Q: This site on the bacterial sulfurtransferase TusA has a loop proline right beside a cysteine. The target sequence is: MKIDQTIDIEKEHRSMKIDQTIDCIGVFCPMPIIKTKLALDVMKSGEVLEILADDAGFEKDLPAWCSSSGEKFIEIKKEGSTIKGYVMKK

The starting nanobody is: QLQLVESGGGLVQAGGSLRLSCTASGSTIAMGWFRQGPGKEREFVASIFVPSGTIYYADSVKGRFTISRDNAKNTLYLQMNSLKSEDTAVYYCAAERGDDVDGFYPHWGKGTRVTVSS

Numbering each chain sequentially, without an antibody scheme, how does the binder meet that proline?

A: All the structures and effects here come from computed predictions of the interface, not from measurements. The proline is target P30, and binder A30, F49, E96, F104 and Y105 gather around it. Nearby, target D61 sits in a helix and accepts hydrogen bonds from binder S52, T54 and Y56.

Q: Are the binder replacements P51V and Y105S likely to hurt the interaction?

A: Yes, they are predicted to hurt it badly. Binder P51 rests against target A64, and Y105 against target P30. Valine frees a backbone that proline restrains, while serine removes an aromatic ring. Either could matter, but the variant has no reliable docked position to inspect.

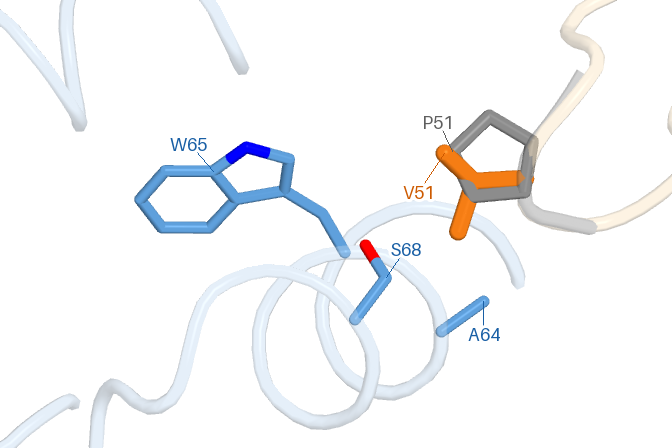
Binder P51V is overlaid on the earlier pose near target A64, W65 and S68, with the old side chain gray, the new one orange and target residues blue. These views use one predicted model apiece and draw its polar contacts as dashes; the description keeps to bonds found in a majority of the models.

Q: Compare the A30G and Y105R variant with the start: which binds more tightly?

A: The start does, by a wide predicted margin. Both original residues touch target P30. Glycine gives up a methyl group and arginine brings a charge toward a nonpolar ring, which may spoil the fit, though the new contacts are uncertain.

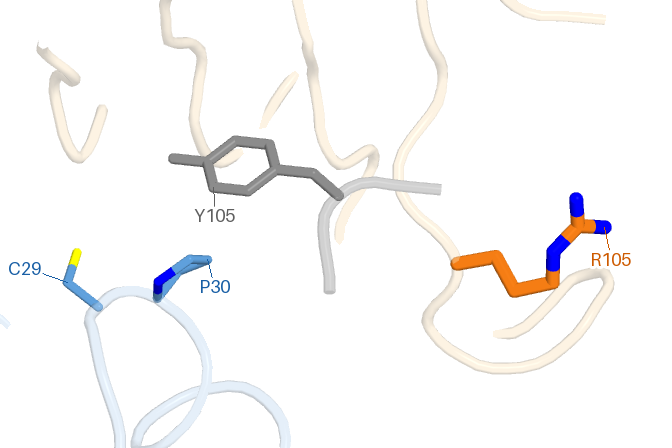
Binder Y105R is laid onto the earlier pose beside target C29 and P30.

Q: After S52A and Y105G, does the binder attach better?

A: No, it is expected to attach far less well. Alanine lacks the hydroxyl that binder S52 offers target D61, and glycine leaves no side chain to cover target P30. With both patches altered and no dependable pose, neither loss can be singled out.

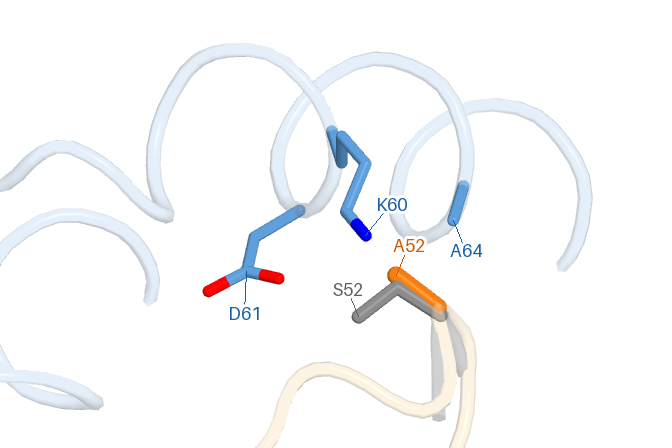
Binder S52A is superimposed on the earlier pose near target K60, D61 and A64.

Q: Would ordering S52F with Y105F give me a better binder?

A: No, a much worse one, as modelled, with no settled placement. Binder F105 retains the ring that meets target P30 in the start, losing only a hydroxyl. S52F looks more drastic, putting bulk where a small donor meets target D61, but this trial cannot separate them.

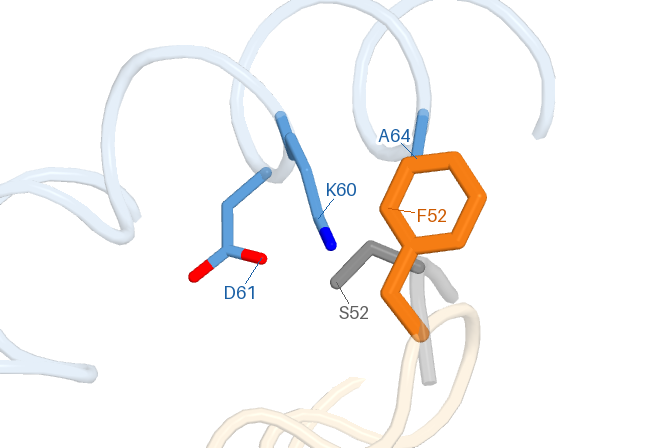
Binder S52F appears with target K60, D61 and A64.

Q: Is Y56I with F104M likely to hurt?

A: Yes, predicted binding falls sharply. Binder Y56 lies against target C29 and G57 and hydrogen bonds to D61, while binder F104 covers target P30 and M31. Both replacements are nonpolar but lack flat rings, and isoleucine cannot make that hydrogen bond. Where they would sit is unresolved.

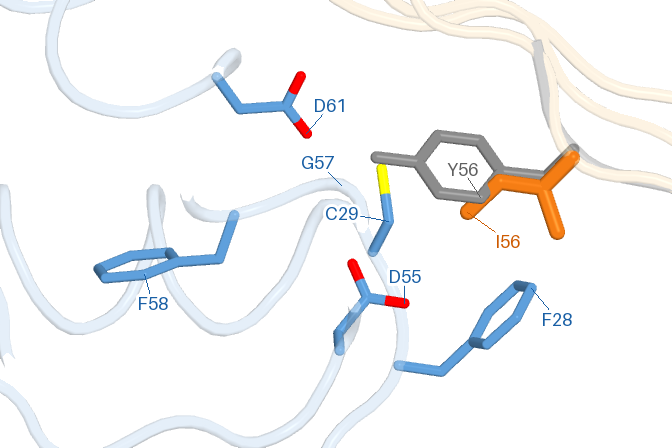
Binder Y56I is placed on the earlier pose among target F28, C29, D55, G57, F58 and D61.

Q: Which holds the target more tightly, the start or the variant with A30F and F104P?

A: The prediction strongly prefers the start. Phenylalanine may crowd target P30 where alanine fits, and proline at binder position 104 removes the aromatic surface against target P30 and M31. These are inferences, since no convincing complex emerges.

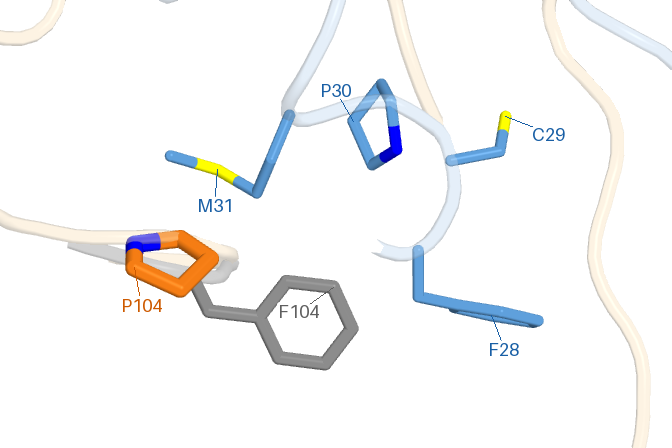
Binder F104P is overlaid on the earlier pose by target F28, C29, P30 and M31.

Q: Does attachment improve after F104L and Y105G?

A: No, computed attachment is far poorer. The neighboring aromatic rings that meet target P30 both disappear. Leucine remains hydrophobic but may be unable to cover that patch alone, although the pose is too uncertain to confirm this.

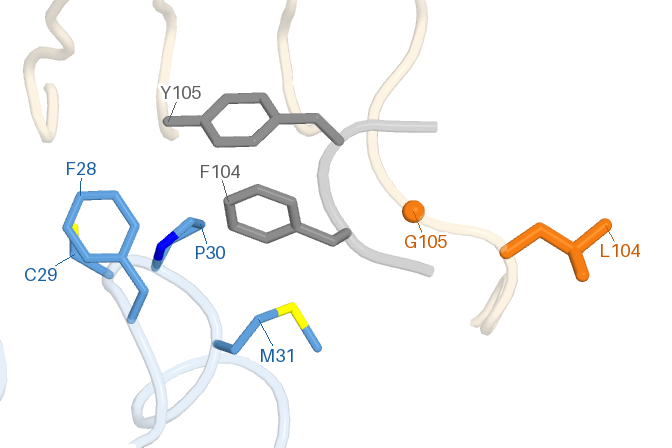
Binder F104L and Y105G are set on the earlier pose near target F28, C29, P30 and M31.

Q: Would F49I with S52W be a better binder to order?

A: No, it is predicted to be far worse, and cannot be placed reliably. Binder F49 spans target C29, P30, I33, D61 and W65, a reach that isoleucine probably cannot match. Tryptophan may also be too large for serine's place beside target D61.

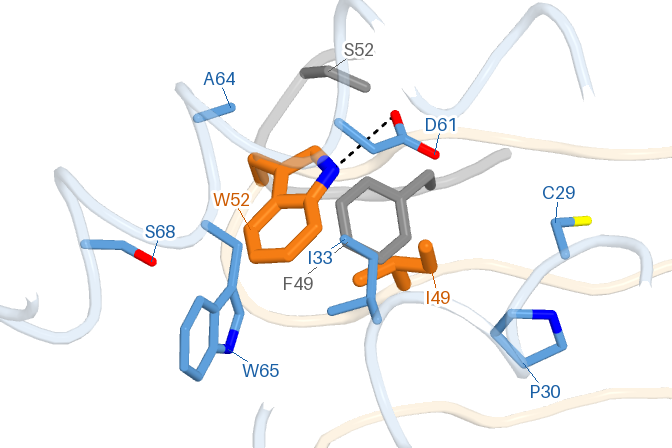
Binder F49I and S52W are shown with target C29, P30, I33, D61, A64, W65 and S68.

Q: Should I expect P51T and G98D to harm the interaction?

A: Yes, the modelled harm is large. Threonine replaces the rigid proline against target A64. Binder G98 only grazes target I34 and K37, and although aspartate could in principle pair with that lysine, no trustworthy pose shows it. Replacing proline and glycine might instead disturb the binder's loop shapes.

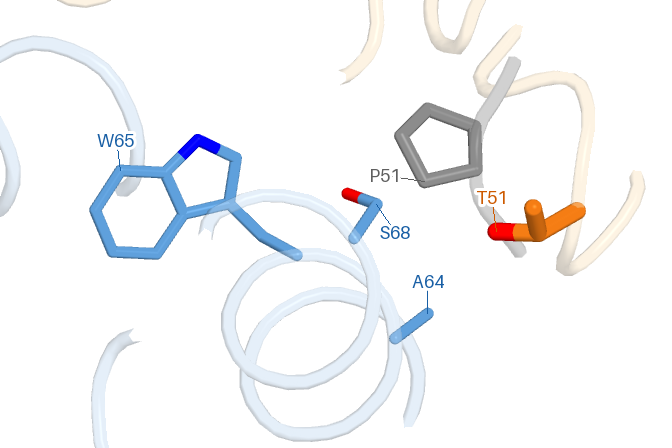
Binder P51T is drawn beside target A64, W65 and S68.

Q: Between the start and the F49I plus Y56F variant, which binds more tightly?

A: The start, by a large computed margin. Binder position 49 loses its broad ring, while position 56 keeps its ring but loses the hydroxyl directed at target D61. The new arrangement is unclear, but staying hydrophobic at both positions seems insufficient.

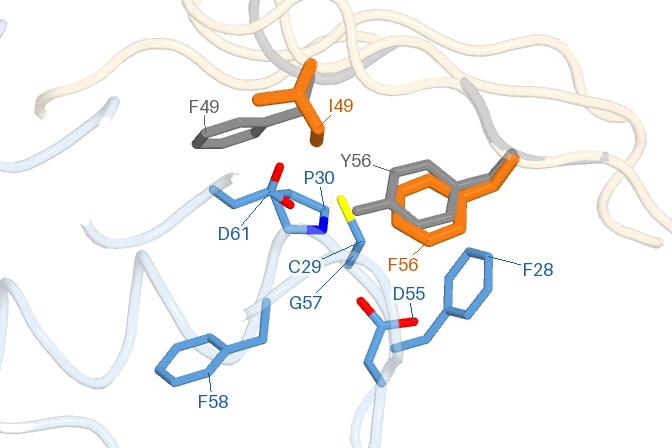
Binder Y56F and F49I are laid onto the earlier pose near target F28, C29, P30, D55, G57, F58 and D61.

Q: With F49K and S52W, does the binder attach better than before?

A: No, far less well in the prediction, which finds no firm pose. Lysine brings a charge to the largely nonpolar patch around target P30, I33 and W65, and tryptophan replaces the small donor to target D61. Any attraction between lysine and that aspartate apparently fails to compensate.

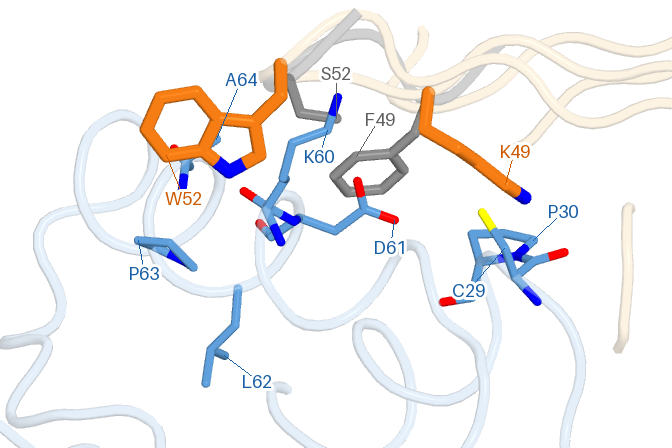
Binder F49K and S52W are superimposed on the earlier pose by target C29, P30 and K60 through A64.

Q: Would ordering I29L with V101M give me a better binder than I have now?

A: Yes, a better one by prediction, and it becomes the best design so far. Binder I29 only brushes target I33, I34 and W65, whereas L29 settles against I34. Binder V101 has no consistent contact, but the longer M101 reaches target L38. Better nonpolar packing along this helix plausibly explains the gain, though neither replacement is tested alone. Both carry forward.

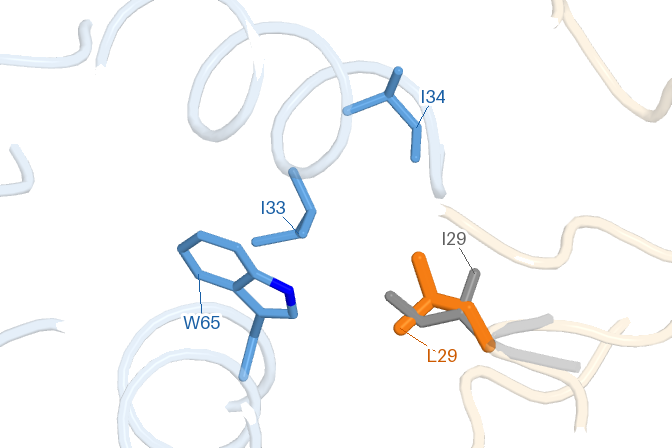
Binder I29L is shown near target I33, I34 and W65.

Q: On that design, are Y56R and G98A likely to hurt?

A: No, they are predicted to help greatly, and both join the best design so far. Beforehand, binder Y56 touches target C29, D55 and G57, hydrogen bonding to D55 and D61. Arginine keeps the C29 contact and forms salt bridges with both aspartates. Binder A98 merely skims target K37, much as glycine does. Matching the acidic patch with a positive charge is therefore the likelier explanation, though alanine may contribute.

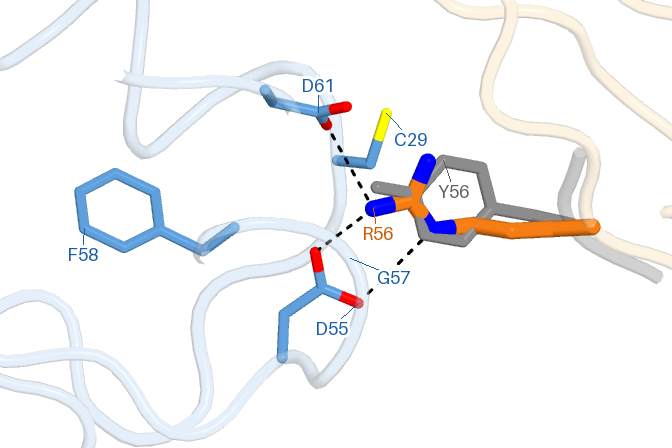
Binder Y56R appears among target C29, D55, G57, F58 and D61.

Q: Compare a D102Y and F104L variant with the best design so far: which binds more tightly?

A: The best design so far, and the modelled gap is large. Binder D102 forms a salt bridge with target K35, whereas tyrosine finds no lasting partner. Binder L104 keeps target M31 but trades P30 for I34. Either loss may outweigh a new backbone hydrogen bond between binder D100 and target K37.

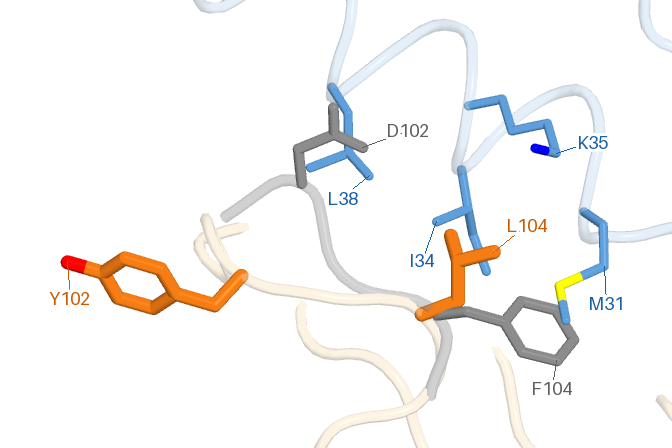
Binder F104L and D102Y are shown near target M31, I34, K35 and L38, with the old binder laid onto the new pose.

Q: After R56Y and D99S, does the binder attach better?

A: No, it is expected to attach much less well. The restored tyrosine touches target C29, D55 and G57 and hydrogen bonds to D61, but the salt bridges vanish. Binder position 99 loses a faint contact with target K37, while binder D100 gains a backbone hydrogen bond to it. This supports a role for arginine's charge, although D99S prevents a clean comparison.

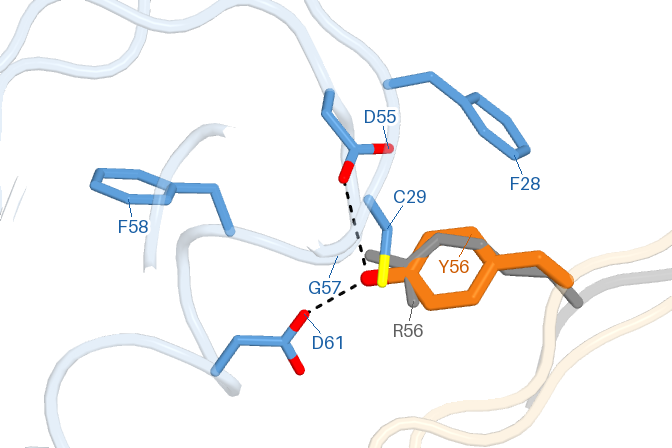
Binder R56Y is drawn with target F28, C29, D55, G57, F58 and D61.

Q: Would I get a better binder by ordering L29R with S52I?

A: No, the prediction is for a far worse one, with no clear docking position. Arginine puts a charge where leucine meets nonpolar target I34, and isoleucine cannot reproduce serine's hydrogen bond to target D61. Either mismatch could be responsible.

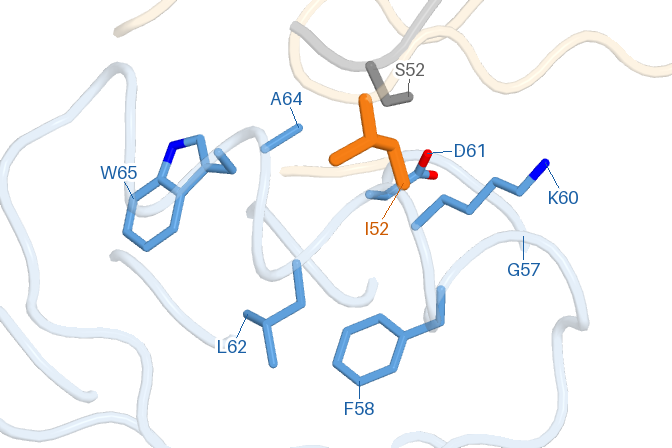
Binder S52I is overlaid on the earlier pose near target G57, F58, K60, D61, L62, A64 and W65.

Q: Which design ranks highest overall?

A: The one carrying I29L, Y56R, G98A and V101M, which is predicted to bind far better than the start. Its sequence is: QLQLVESGGGLVQAGGSLRLSCTASGSTLAMGWFRQGPGKEREFVASIFVPSGTIRYADSVKGRFTISRDNAKNTLYLQMNSLKSEDTAVYYCAAERADDMDGFYPHWGKGTRVTVSS

Its interface is modelled with confidence, although the contact between binder M101 and target L38 is not among its steady ones.

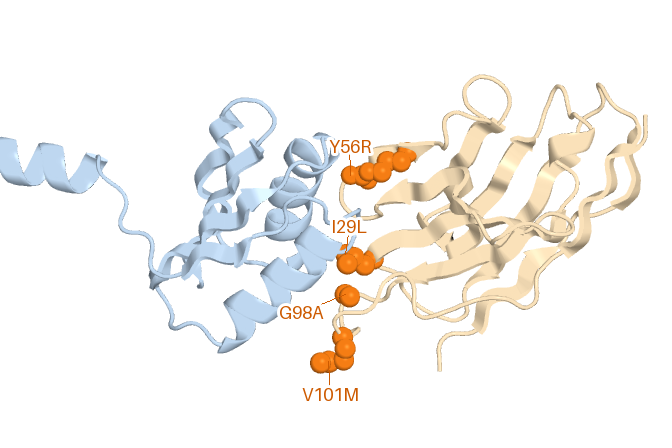
The whole complex shows the target in pale blue and the binder in pale orange, with side chains that differ from the start as orange spheres.

Q: What does this target want from a binder?

A: The predictions favor aromatic cover around target P30 from binder F49, F104 and Y105, with small A30 alongside. They favor a positive R56 between target D55 and D61, small hydroxyl donors S52 and T54 at target D61, and an acidic D102 facing target K35. Binder L29 and E96 add packing against target I34, as does binder P51 against target A64.

They disfavor variants that strip the rings around target P30, put charge at binder positions 29 or 49, replace binder P51 or S52, or give up the salt bridges. Because the replacements come in pairs, the support is stronger for this overall pattern than for any single position.